How does a binder grip a surface where negative charges crowd around small nonpolar patches? Carboxylates are costly to pull out of water unless they find new partners. That is the problem at this largely helical site on the mitochondrial acyl carrier protein of Saccharomyces cerevisiae.

Target sequence: SANLSKDQVSQRVIDVIKAFDKNSPNIANKQISSDTQFHKDLGLDSLDTVELLVAIEEEFDIEIPDKVADELRSVGETVDYIASNPDAN

Starting nanobody (VHH): QLQLQESGPGLVKPSETLSLTCTVSGGPVVRRRQIGSWIRQPPGKGLEWIGHIDHSGSTNYNPSLKNRVTISVDTSKNQFSLKLSSVTAADTAVYYCARGVLVTGRILSRGQGTLVTVSS

Every structure and binding effect here is computed, not measured. Numbering is sequential along each chain. The binder residues discussed lie in loops CDR1 (here 26–34) and CDR3 (here 99–108); all others belong to the target. Each variant is compared with the reference, the best design so far, initially the starting nanobody.

## Variant 1: position 33

Does the binder bind the target better with Arg33 to Asn?

Prediction: No, worse. In CDR1, Arg33 forms salt bridges with target Glu57 and Asp66, hydrogen-bonds to the Ile64 backbone and rests against Leu53. The variant has no reliable pose, but short, neutral asparagine probably cannot replace those links.

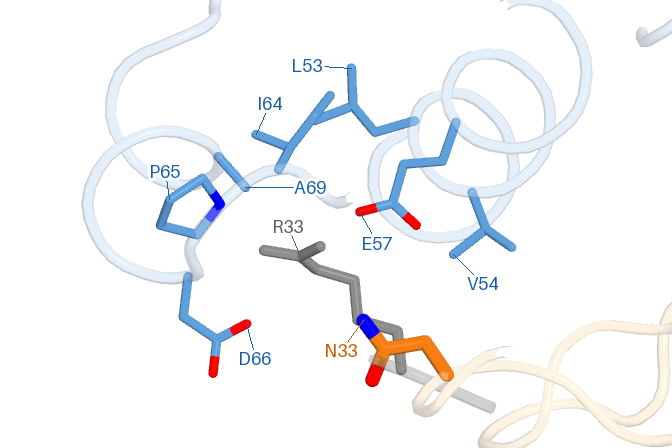
Arg33 to Asn (old side chain gray, new orange), with target residues including Glu57, Ile64 and Asp66 in blue. Dashes in these pictures mark polar contacts in a single prediction; the discussion ignores those that don't recur across predictions.

## Variant 2: positions 32 and 33

Relative to the reference, do Arg32 to Lys and Arg33 to Trp give a tighter or a looser binder?

Prediction: Much looser. Arg32 bonds to target Glu63 through its backbone, which lysine could also do, but tryptophan lacks the charge for Arg33's salt bridges. With no dependable pose and two substitutions, the cause remains uncertain.

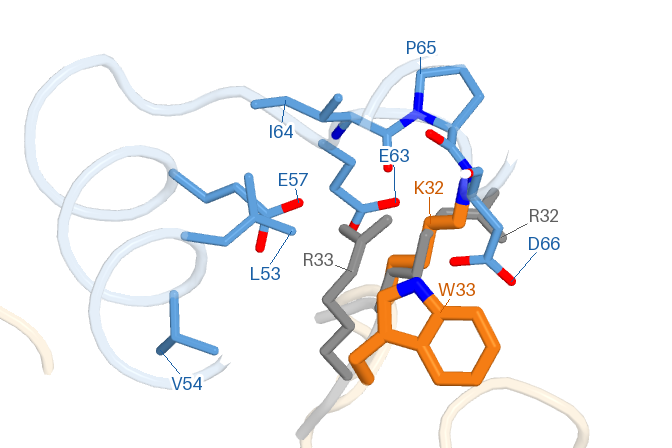
Arg32 to Lys and Arg33 to Trp, overlaid on the reference pose beside target Glu57, Glu63 and Asp66.

## Variant 3: position 33

Does Arg33 to Phe compromise recognition of the target?

Prediction: Yes, severely. The binder can no longer be placed with confidence. A nonpolar ring presumably leaves target Glu57 and Asp66 without a countercharge.

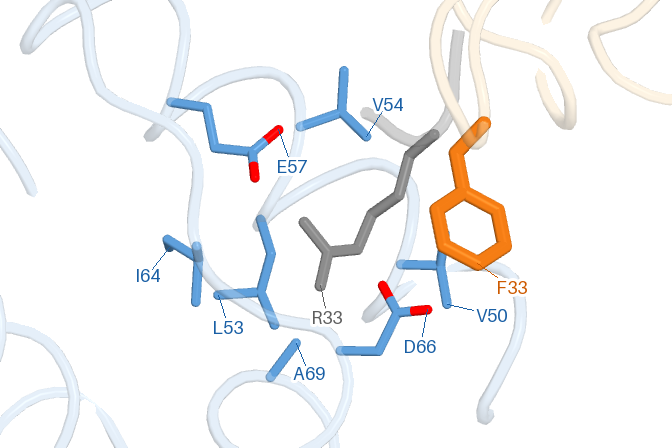
Arg33 to Phe, with target Leu53, Glu57 and Asp66.

## Variant 4: positions 32 and 34

Does the binder bind better with Arg32 to Ser and Gln34 to Arg?

Prediction: Yes, better. Gln34 touches target Val54 and hydrogen-bonds to Glu58; Arg34 keeps the Val54 contact and forms salt bridges with both Glu57 and Glu58. Ser32 retains the backbone bond to target Glu63 and adds another hydrogen bond to it. Nearby, binder Arg31 trades Glu58 for Ile62 and the Asp61 backbone.

The new charge pairing plausibly helps, although neither substitution is isolated here. Both enter the reference.

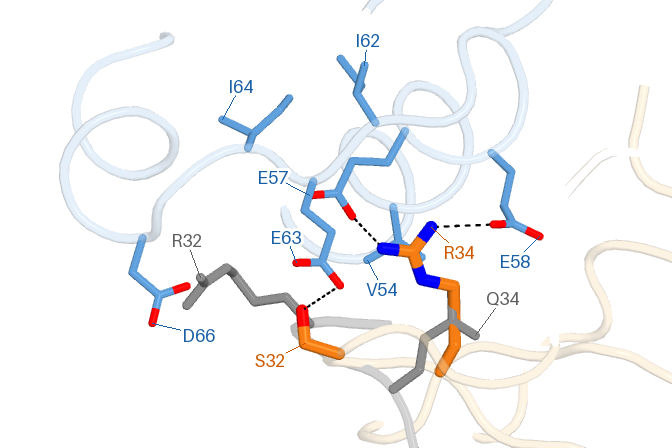
Arg32 to Ser and Gln34 to Arg, with target Glu57, Glu58 and Glu63.

## Variant 5: position 28

Is the Pro28 to Ser variant a tighter or a looser binder than the reference?

Prediction: Tighter. Pro28 only grazes target Asp61, serine makes no lasting contact, and binder Arg31 stops leaning on Ile62. These contacts do not explain the gain; removing proline's rigid ring may let CDR1 settle more comfortably. Ser28 is carried forward.

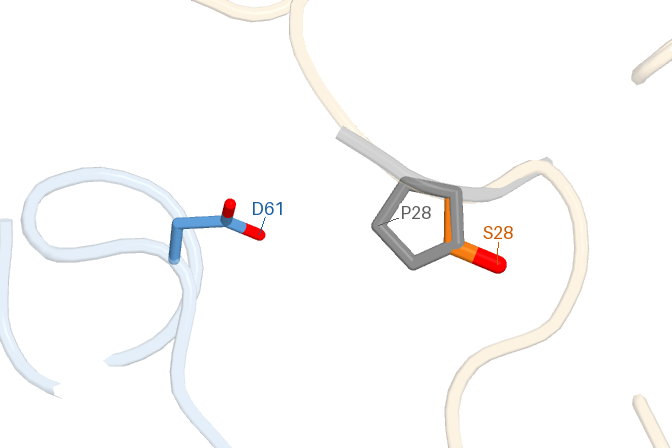
Pro28 to Ser, with target Asp61.

## Variant 6: position 32

Does Ser32 to Tyr compromise recognition of the target?

Prediction: Yes, severely. In place of serine's backbone bond to target Glu63, tyrosine lies against Glu63 and Asp66 and hydrogen-bonds to Asp66. However, binder Arg33 loses Glu57 and the Ile64 backbone, and Arg34 loses the bond it makes in the reference to the Ile62 backbone. The ring seems to gain contacts at its neighbours' expense.

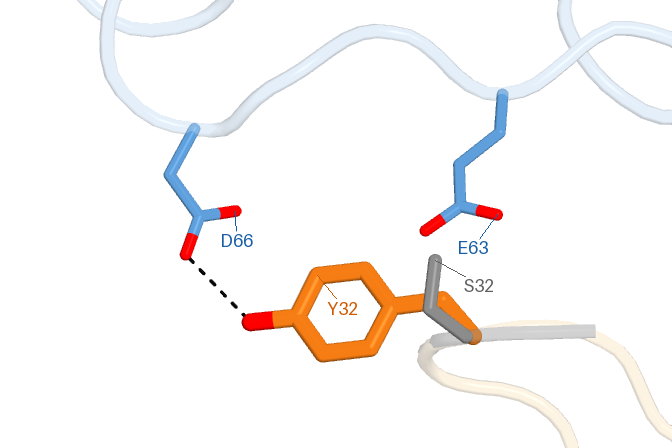
Ser32 to Tyr, with target Glu63 and Asp66.

## Variant 7: position 34

Does the binder bind better with Arg34 to Leu?

Prediction: No, far worse. Leucine still touches target Val54 and Glu58, but gives up the salt bridges to Glu57 and Glu58 and the bond to the Ile62 backbone. Nonpolar contact alone appears insufficient here.

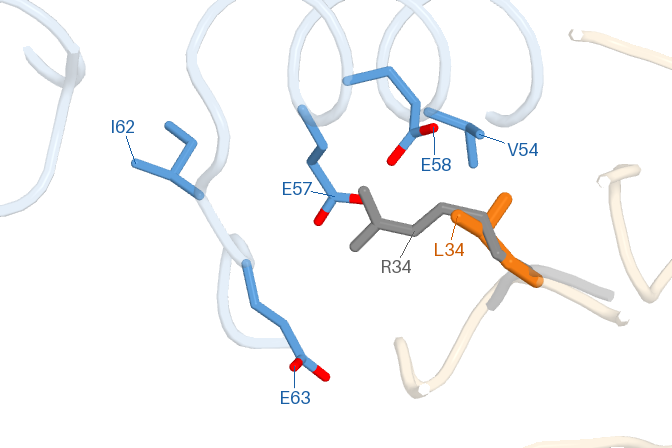
Arg34 to Leu, with target Val54, Glu57 and Glu58.

## Variant 8: position 101

Relative to the reference, does Val101 to Met tighten or loosen binding?

Prediction: It loosens binding. In CDR3, Val101 sits against target Val54, and methionine extends that contact to Glu51 and Ala55. Meanwhile, binder Ser32 loses its bond to Glu63, and Arg33 its links to Glu57 and Ile64. The longer side chain may shift the binder enough to unseat CDR1.

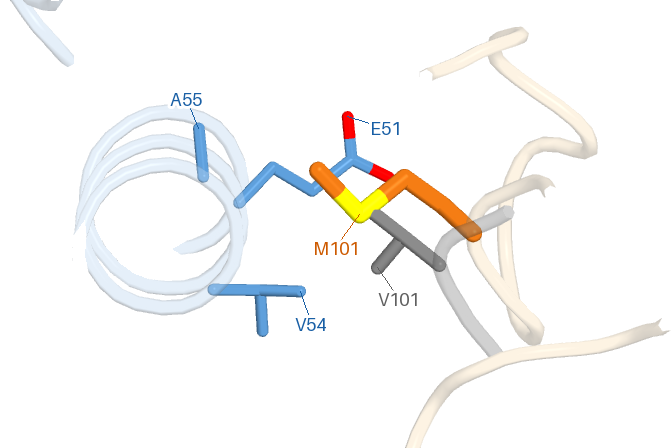
Val101 to Met, with target Glu51, Val54 and Ala55.

## Variant 9: position 34

Does Arg34 to Glu compromise recognition?

Prediction: Yes, severely. The salt bridges to target Glu57 and Glu58 disappear, and a negative charge now sits close to Glu57. Repulsion probably contributes, though the leucine variant suggests that losing arginine is already costly.

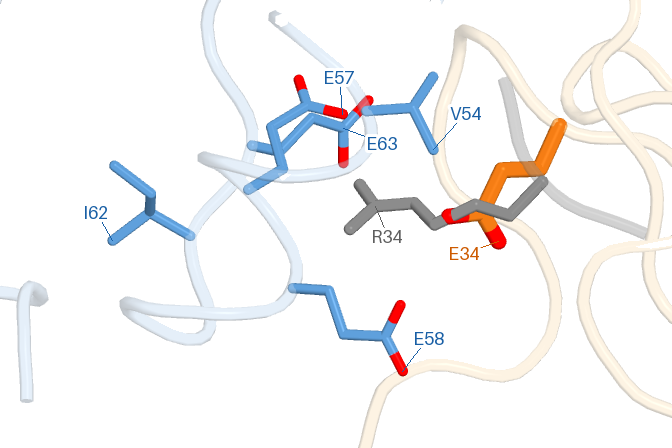
Arg34 to Glu, with target Glu57, Glu58 and Ile62.

## Variant 10: positions 32 and 99

Does the binder bind better with Ser32 to His and Arg99 to His?

Prediction: No, far worse. His32 keeps the backbone bond to target Glu63 and spreads onto Pro65 and Asp66. In CDR3, Arg99's salt bridge to Glu58 is lost, and His99 finds no stable partner. Binder Arg31 switches its salt bridge from Asp61 to Glu58. Either the added ring at 32 or the lost charge at 99 could be responsible.

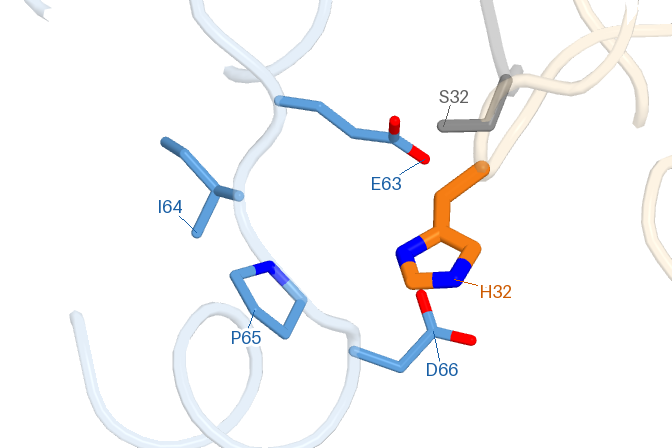
Ser32 to His, with target Glu63, Pro65 and Asp66.

## Variant 11: position 26

Is the Gly26 to Val variant a tighter or a looser binder?

Prediction: Neither; affinity roughly matches the reference. Gly26 just brushes target Asp61 and valine holds no steady contact, so little seems at stake at this edge of CDR1. The reference keeps glycine.

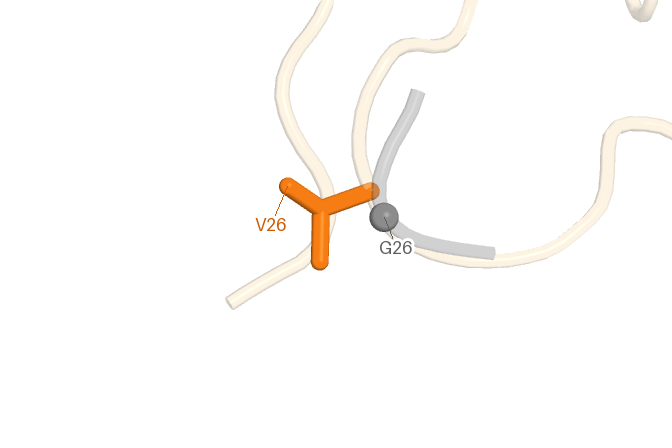
Gly26 to Val, with no target residue close enough to draw.

## Variant 12: position 33

Does Arg33 to Lys compromise recognition of the target?

Prediction: No, recognition improves. Like arginine, lysine pairs with target Glu57 and Asp66, bonds to the Ile64 backbone and touches Val54. The unchanged contacts leave the gain unexplained, though lysine's compact charged tip may fit more easily. Lys33 joins the reference.

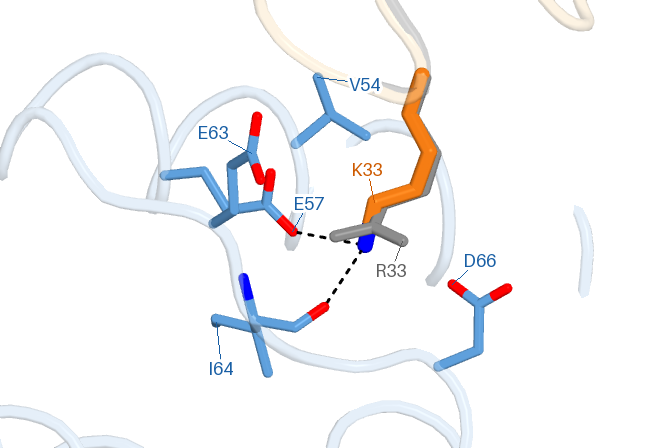
Arg33 to Lys, with target Val54, Glu57, Ile64 and Asp66.

## Variant 13: position 32

With Lys33 in place, does the binder bind better with Ser32 to Tyr?

Prediction: No, far worse. This time Tyr32 keeps the backbone bond to target Glu63 while engaging Asp66. Yet binder Lys33 loses Glu57 and Ile64, and Arg34 loses Ile62. The repeated pattern suggests that the ring disturbs the loop whichever basic residue follows it.

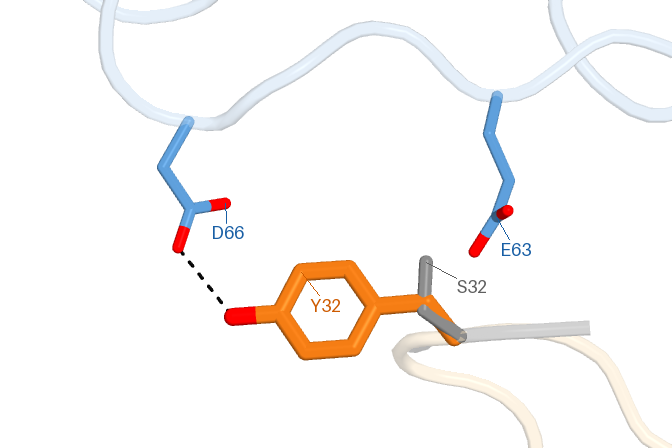
Ser32 to Tyr in the Lys33 design, with target Glu63 and Asp66.

## Variant 14: positions 99 and 108

Do Arg99 to Ser and Leu108 to Gly give a tighter or a looser binder than the reference?

Prediction: Much looser. In the reference, Arg99 pairs with target Glu58 while Leu108 covers Ala55 and Glu58. No trustworthy pose emerges for the variant. Shortening both CDR3 residues likely sacrifices charge pairing and packing, in unknown shares.

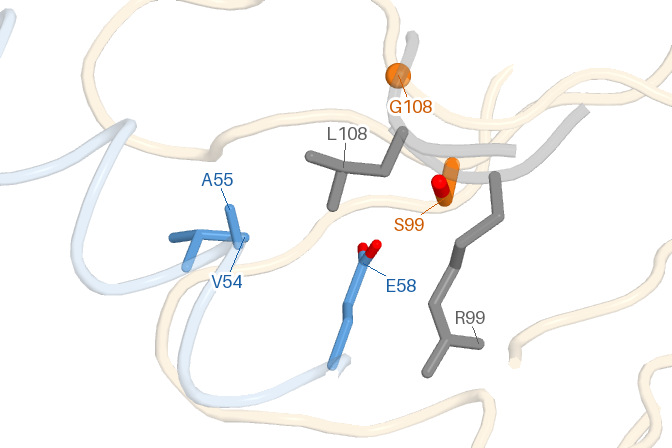
Arg99 to Ser and Leu108 to Gly, with target Val54, Ala55 and Glu58.

## Variant 15: positions 27 and 106

Do Gly27 to Asn and Arg106 to Lys compromise recognition?

Prediction: Yes, recognition is compromised. Gly27 hardly reaches target Asp61, whereas Asn27 rests against it and hydrogen-bonds to Glu58. In CDR3, Lys106 still touches target Phe20 and Glu51 but lacks arginine's Glu51 salt bridge and bond to the Phe20 backbone. Lysine's shorter reach may be the cause, but neither substitution is tested alone.

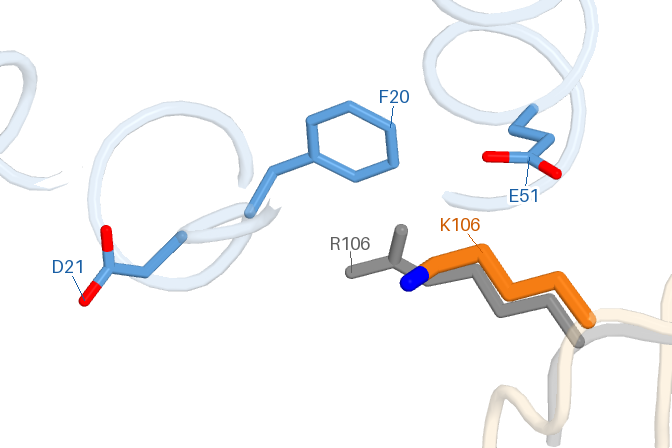
Arg106 to Lys, with target Phe20, Asp21 and Glu51.

## Variant 16: positions 31 and 32

Does the binder bind better with Arg31 to Gln and Ser32 to Gly?

Prediction: No, far worse. Arg31 holds target Asp61 by a salt bridge and a bond to its backbone, while Ser32 bonds to Glu63. The variant's pose is uncertain. Glutamine removes a charge and glycine may slacken the loop; either could matter.

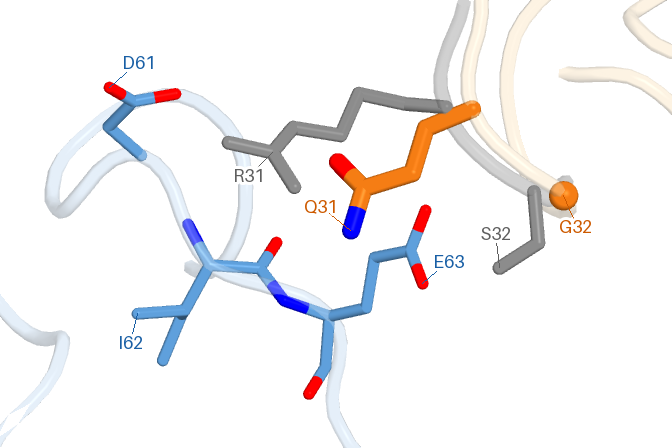
Arg31 to Gln and Ser32 to Gly, overlaid on the reference pose beside target Asp61, Ile62 and Glu63.

## What the target asks of a binder

The best design overall is variant 12, carrying Pro28 to Ser, Arg32 to Ser, Arg33 to Lys and Gln34 to Arg. It is predicted to bind far better than the start, with a confidently modelled interface.

Final sequence: QLQLQESGPGLVKPSETLSLTCTVSGGSVVRSKRIGSWIRQPPGKGLEWIGHIDHSGSTNYNPSLKNRVTISVDTSKNQFSLKLSSVTAADTAVYYCARGVLVTGRILSRGQGTLVTVSS

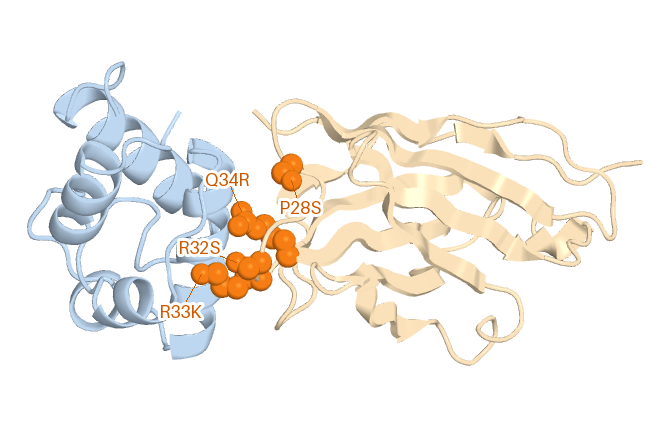
The final complex, with the target pale blue, the binder pale orange and side chains that differ from the start as orange spheres.

The predictions favor positive side chains matched to particular target carboxylates. In CDR1, Arg31 meets Asp61, Lys33 bridges Glu57 and Asp66, and Arg34 bridges Glu57 and Glu58, each also bonding to the target backbone. Serine is favored at 28, and over tyrosine at 32. In CDR3, Arg99 pairs with target Glu58, and Arg106 and Thr104 engage Glu51. Modest nonpolar side chains complete the surface: binder Val101 on Val54, Val103 on Leu47 and Leu108 on Ala55.

They disfavor neutral residues at 33, leucine or a negative charge at 34, and added bulk from Tyr32 or Met101. Paired substitutions also argue, less directly, against replacing Arg31, Arg99, Arg106 or Leu108. Extra local contact is predicted to be a poor trade when it costs CDR1 its salt bridges and backbone bonds.